A phenylalanine on a loop of the target, a Bacteroides HTH LytTR-type domain-containing protein, lies against the strands of a 63-residue minibinder. None of these binders has been made or assayed, so structures and binding outcomes alike are predictions.

Target sequence: MNTIMKHHDLFFTDEGVLLSDSTKVRMIAYKDIVFFVTDRPYVIIGTEKKERIYVQTSMSRIAKCLPSCFCMCSQSVIINLSYVNAYENDQHTFRIYLRNGCIINASRRYHNILKTQIVSFKKMMMNRT

Starting binder: MIKVKIKEILKFYLAKDEDGNKKILGIVRVEGKEYLIIVPNKPNQTPEEIREAIEKEAEEKLN

Backbone model:
């Protein structure tokens, strides 16, 4: 299901992304966002329920506003670490398996930061038990 | 002196826009319709001060 949002305002709250136009306001909780993907002039928000929301913005503007459960894996893809089922990392590749069925190949620039962030996220979740 | 009829602040959020600028977002209901009211984020505001800022801005935008 694809939704195109012609909106003029995008905000980042503690709970999620708030999308606003002149007539309506929509909140998308971070826990329900699986990924952000560039498709110029849009960034696509992919949700747990398989909705794809097209938002007219850039990845660089979004990336600095997102909470730490989100991590860039390439210049065009941000994933939600809470959706990582597994990853395979060797000398040349970093492949991420998301529980929604998506498989993401991270670009080499992001391999080290991804590994660090996945480990840190898993430690945080263990401390909550 | 003049007040907007039937105005209710449903909730407000501390938020950032796409440029990283902090804002306060208020959802206000007026005559059955919901509006997004945006006010500046200021340090050390109480919840009551935030509501007052949202109400003032809503009056300016909706009247």

That residue is target Phe11, beside which target Phe12 forms a backbone hydrogen bond with binder Lys16. Each round edits the incumbent, the best binder so far, and only improvements are carried forward.

Round 1 tests Leu14→Phe in the first strand, where leucine grazes target Phe12, Thr13 and Asp14. Against the target, this form is predicted to perform on a par with the incumbent. The ring makes the same marginal contacts, probably explaining the indifference.

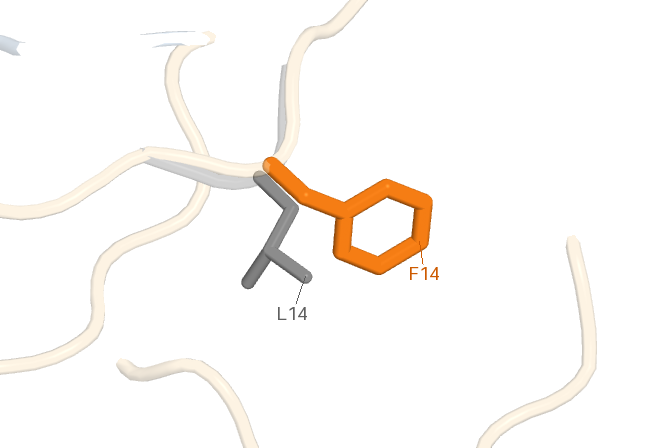
Leu14→Phe, with the old side chain gray and the new one orange; target residues, elsewhere blue, are too distant to be drawn. Here and below, any dashes link polar atoms that lie close in one sampled model; the text counts only contacts that most of the models share.

Round 2 introduces Leu36→Phe in the third strand, where leucine rests against target Phe11 and Leu18. Under this edit, predicted binding is worse. No reliable placement emerges, though the ring may be too bulky here.

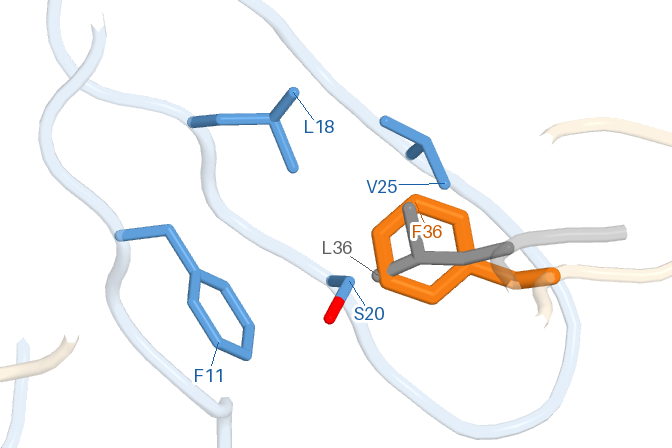
Leu36→Phe with target Phe11, Leu18, Ser20 and Val25.

Round 3 makes Ala15→Phe at a first-strand alanine touching target Thr13. The predictions read as a loss for binding. The bound arrangement is uncertain; plausibly, a large side chain crowds the neighboring backbone pairing.

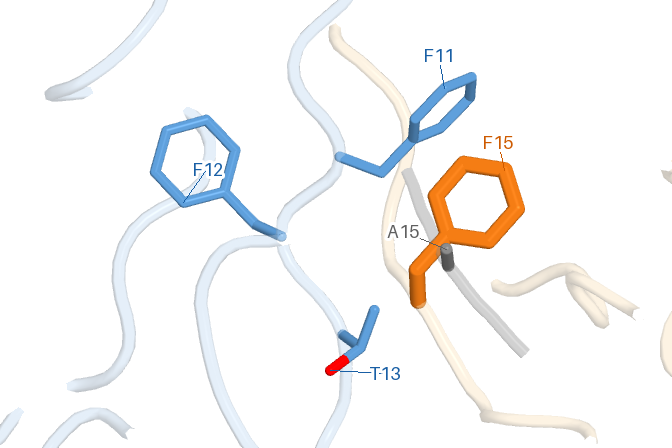
Ala15→Phe with target Phe11, Phe12 and Thr13.

Round 4 combines Glu18→Ile/Leu25→Met. The loop glutamate contacts target Leu10, hydrogen-bonds to Thr57 and forms a salt bridge with Arg61, while the second-strand leucine meets target Phe11 and Leu18. Computed affinity falls relative to the incumbent. The new contacts are unresolved, and neither edit can be blamed alone.

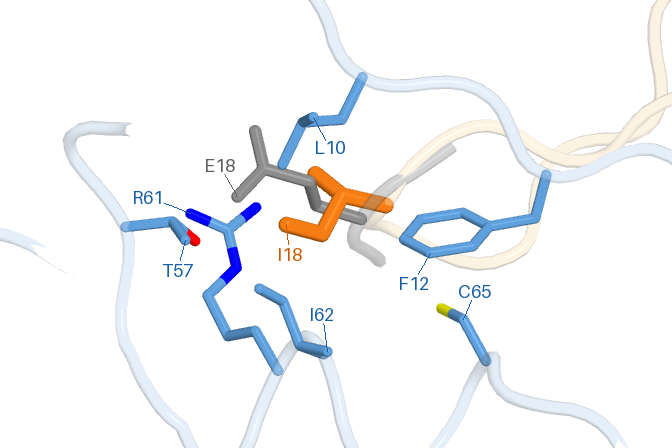
Glu18→Ile with target Leu10, Phe12, Thr57 and Arg61.

Round 5 tries Asp19→Thr/Leu25→Met, replacing a loop aspartate salt-bridged to target Arg61 and, again, the leucine against target Phe11 and Leu18. The variant shows greatly reduced binding in the predictions. No dependable geometry results. Losing the charge pair may contribute, but its effect cannot be separated from the methionine's.

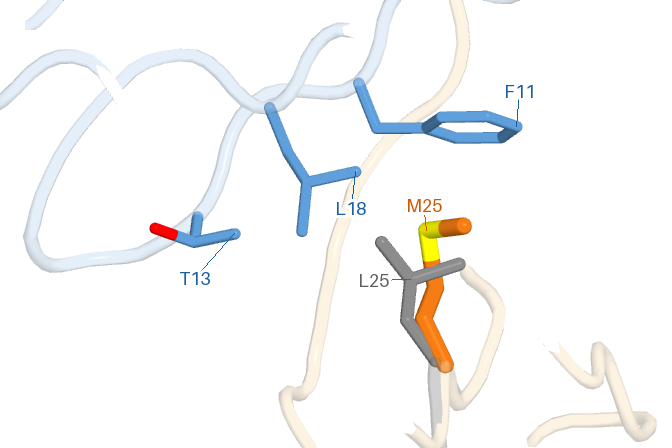
Leu25→Met with target Phe11, Thr13 and Leu18.

Round 6 applies Ala15→Gly, removing the methyl group that touches target Thr13. This form is predicted to outperform the incumbent and replaces it. Glycine only skims target Phe12 and Thr13, while binder Leu36 gains contact with target Val25. Together with the phenylalanine result, this suggests that minimal bulk lets the sheet settle more comfortably.

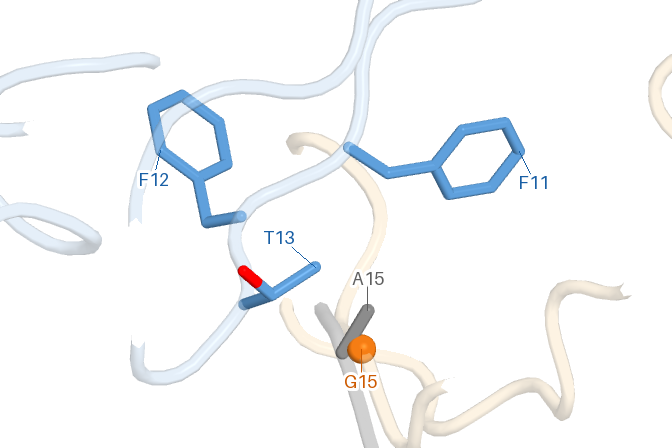
Ala15→Gly with target Phe11, Phe12 and Thr13.

Round 7 pairs Phe12→Ile/Glu18→Leu. Binder Phe12 has no persistent partner, whereas the glutamate engages target Leu10, Thr57 and Arg61. Under these edits, modelled binding is better, and both are kept. Ile12 also lacks lasting contact, while binder Leu18 nestles among target Leu10, Phe12, Arg61 and Ile62; binder Ile27 leaves target Val25. Hydrophobic burial may outweigh the lost polar bonds, although neither edit is tested alone.

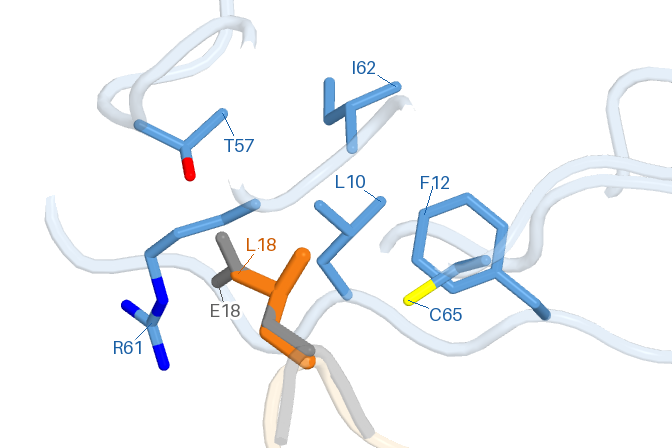
Glu18→Leu with target Leu10, Phe12, Arg61 and Ile62.

Round 8 makes Leu18→Lys at the binder leucine lodged among target Leu10, Phe12, Arg61 and Ile62. Predicted affinity falls sharply. Lysine retains only Arg61, and binder Lys23 loses its contact with target Phe11. A positive charge probably suits neither the nonpolar patch nor the adjacent arginine.

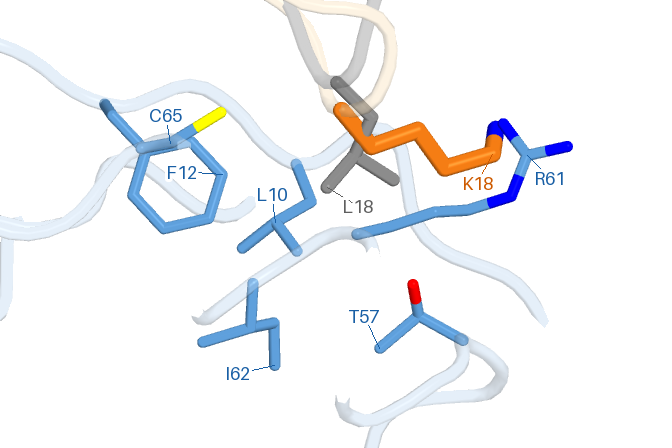
Leu18→Lys with target Leu10, Phe12, Arg61 and Ile62.

Round 9 combines Leu14→Pro/Leu18→Gln. The first leucine brushes target Phe12, Thr13 and Asp14; the second contacts target Leu10, Phe12, Arg61 and Ile62. The pair amounts to a predicted loss for binding. Proline stays peripheral, while glutamine hydrogen-bonds to target Thr57 but gives up Phe12 and Ile62, and packing shifts elsewhere. Poorer nonpolar coverage is a plausible cause, as is strand distortion by proline.

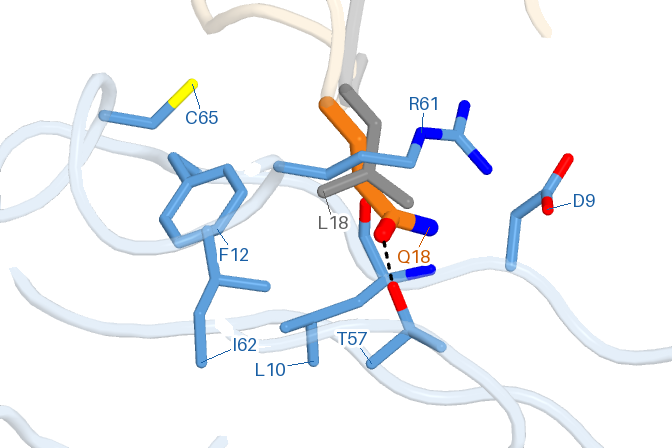
Leu18→Gln with target Leu10, Phe12, Thr57 and Arg61.

Round 10 tests Ile38→Leu, where the third strand meets target Phe11. The variant shows much weaker computed binding. Leucine still reaches Phe11, but binder Asp17 and Leu36 lose that ring, and Leu36 also loses target Leu18, while binder Ile27 and Glu34 pick up target Val25. Isoleucine's β-branched shape may organize the packing around the ring.

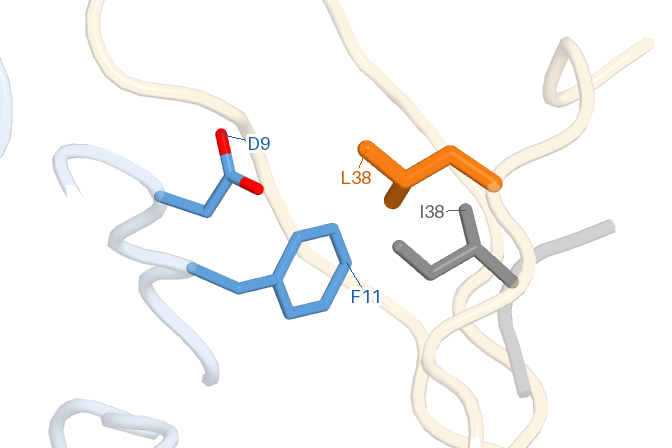
Ile38→Leu with target Asp9 and Phe11.

Round 11 introduces Asp17→Trp at a first-strand aspartate lying against target Phe11. This form is predicted to perform far worse than the incumbent. Its position on the target cannot be assigned reliably, so crowding by the indole remains a conjecture.

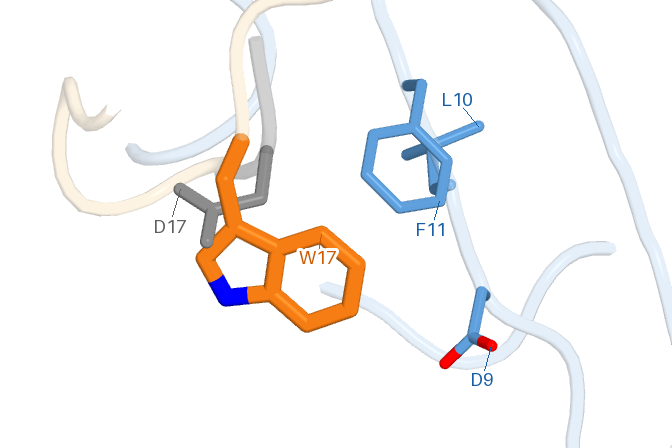
Asp17→Trp with target Asp9, Leu10 and Phe11.

Round 12 makes Lys33→Ile in the third strand, where lysine just reaches target Thr23. Predicted binding is essentially unaffected. Isoleucine finds no stable partner, suggesting that the original contact contributes little.

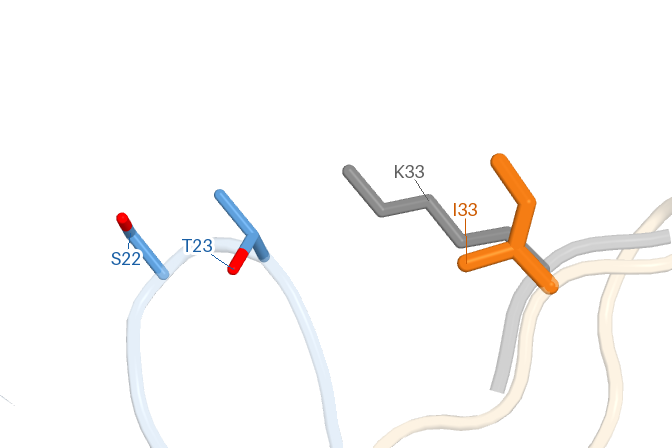
Lys33→Ile with target Ser22 and Thr23.

Round 13 applies Leu25→Ala, shortening a side chain set against target Phe11 and Leu18. Computed affinity rises, and the variant becomes the incumbent. Alanine keeps Phe11, binder Ile27 regains target Val25, and binder Glu34 pairs its backbone with target Thr23 and leans on Lys24. Binder Asp17 and Leu36 release target Phe11, and binder Leu18 releases target Ile62. The smaller residue seemingly lets the sheet shift toward a further backbone pairing.

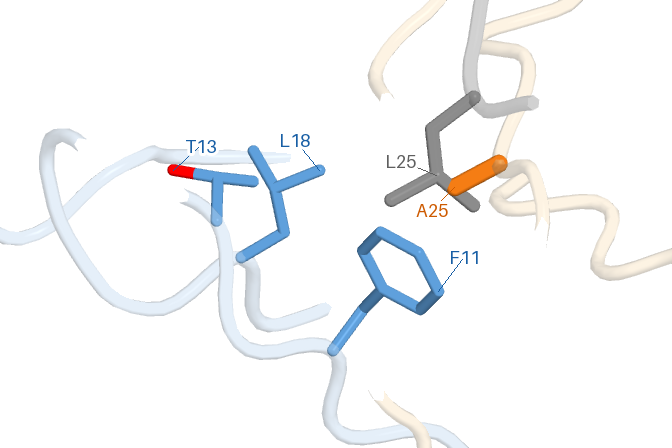
Leu25→Ala with target Phe11, Thr13 and Leu18.

Round 14 tests Leu14→Pro alone, at a leucine now skirting target Phe11 through Asp14. The edit is a predicted non-event for binding. Proline lightly touches Phe11 and Thr13. Its tolerance points toward glutamine as the liability in round 9, although the background differs.

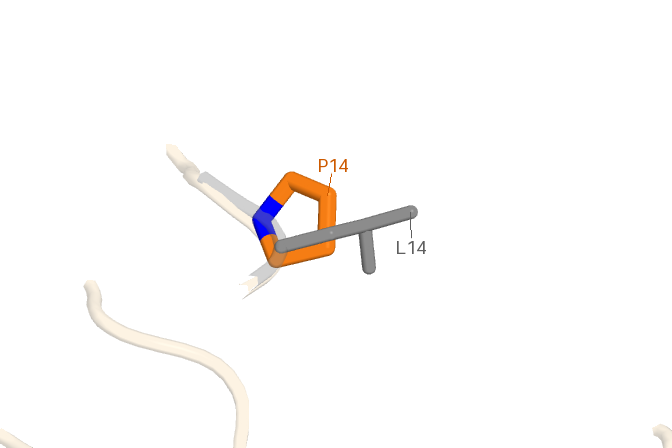
Leu14→Pro, with no target residue near enough to draw.

Round 15 tries Lys33→Gln at the lysine grazing target Thr23. The variant shows about the same modelled binding. Glutamine brushes target Ser22 and Thr23, and binder Glu34 adds packing against target Val25, apparently too little to matter.

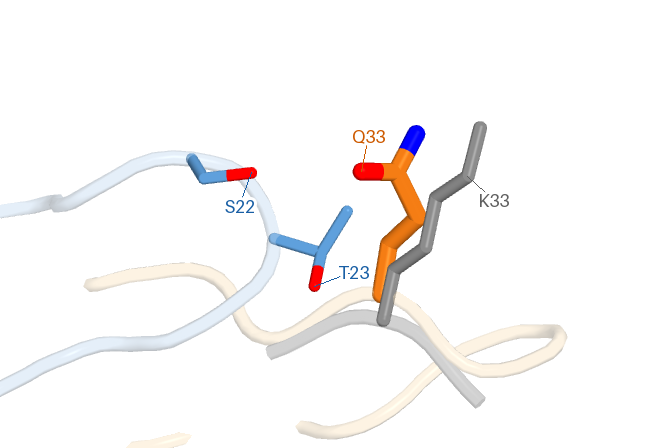
Lys33→Gln with target Ser22 and Thr23.

Round 16 makes Ile27→Val in the second strand, where isoleucine contacts target Val25. This form is expected to perform comparably to the incumbent. Valine preserves the contact, so the extra carbon seems dispensable.

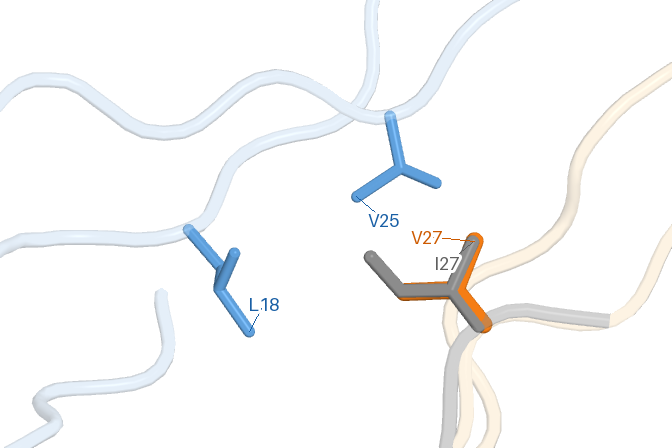
Ile27→Val with target Leu18 and Val25.

Round 17 revisits Leu14→Phe, with the leucine in glancing contact with target Phe11 through Asp14. Under this edit, computed binding is practically unchanged. The ring only skims Phe11 and Thr13, consistent with a side chain outside the main interface.

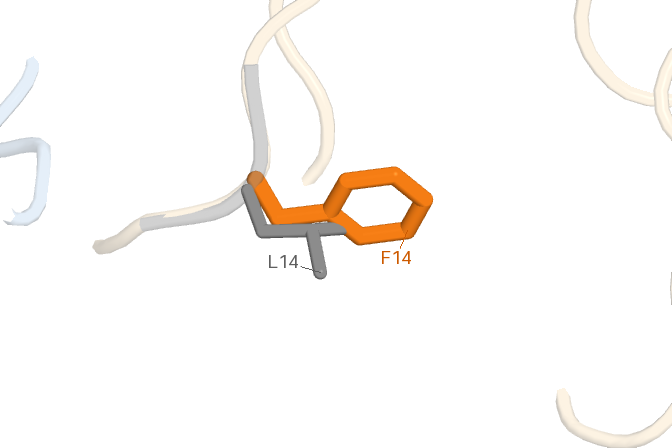
Leu14→Phe, with no target residue within drawing range.

Round 18 introduces Lys61→His in the binder's helix, where lysine forms a salt bridge with target Asp9. Predicted affinity stays level. Histidine instead lies against target Ile4, and binder Glu34 adds packing with target Val25. These contacts may offset the lost bridge, or the bridge may be worth little.

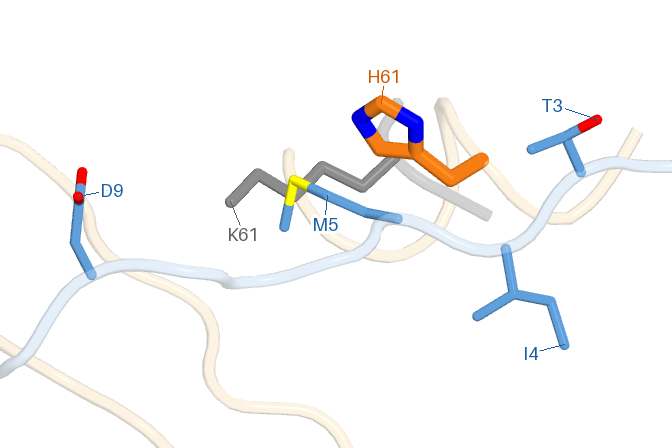
Lys61→His with target Thr3, Ile4, Met5 and Asp9.

The best variant of the series is that of round 13, carrying Phe12→Ile/Ala15→Gly/Glu18→Leu/Leu25→Ala. Its predicted binding is far better than that of the start, and its interface is modelled with confidence.

Final binder: MIKVKIKEILKIYLGKDLDGNKKIAGIVRVEGKEYLIIVPNKPNQTPEEIREAIEKEAEEKLN

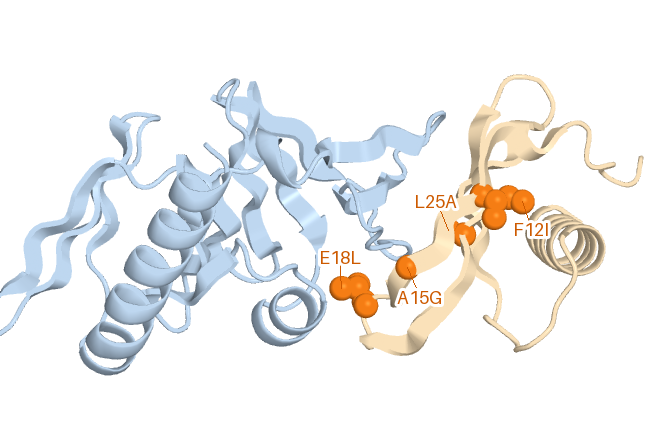
The final complex, with the target pale blue, the binder pale orange and side chains differing from the start as orange spheres.

The predictions favor a sheet anchored by backbone hydrogen bonds, from binder Lys16 to target Phe12 and from binder Glu34 to target Thr23. Binder Lys23, Ala25 and Ile38 surround target Phe11, with isoleucine strongly preferred over leucine at 38. Binder Tyr13, Leu36 and either isoleucine or valine at 27 cover the target's nonpolar Leu18, Val25 and Met27. Small residues, glycine at 15 and alanine at 25, appear to let these surfaces fit. In the binder's loop, the favored arrangement is leucine at 18, against target Leu10 and Phe12, beside an Asp19 paired with target Arg61.

The predictions argue against large aromatics at binder positions 15, 17 and 36 and against lysine at 18. Isoleucine or glutamine at 18, threonine at 19 and methionine at 25 are suspect, though seen only in paired edits. Positions 14, 33 and 61 tolerate the replacements tried without predicted benefit.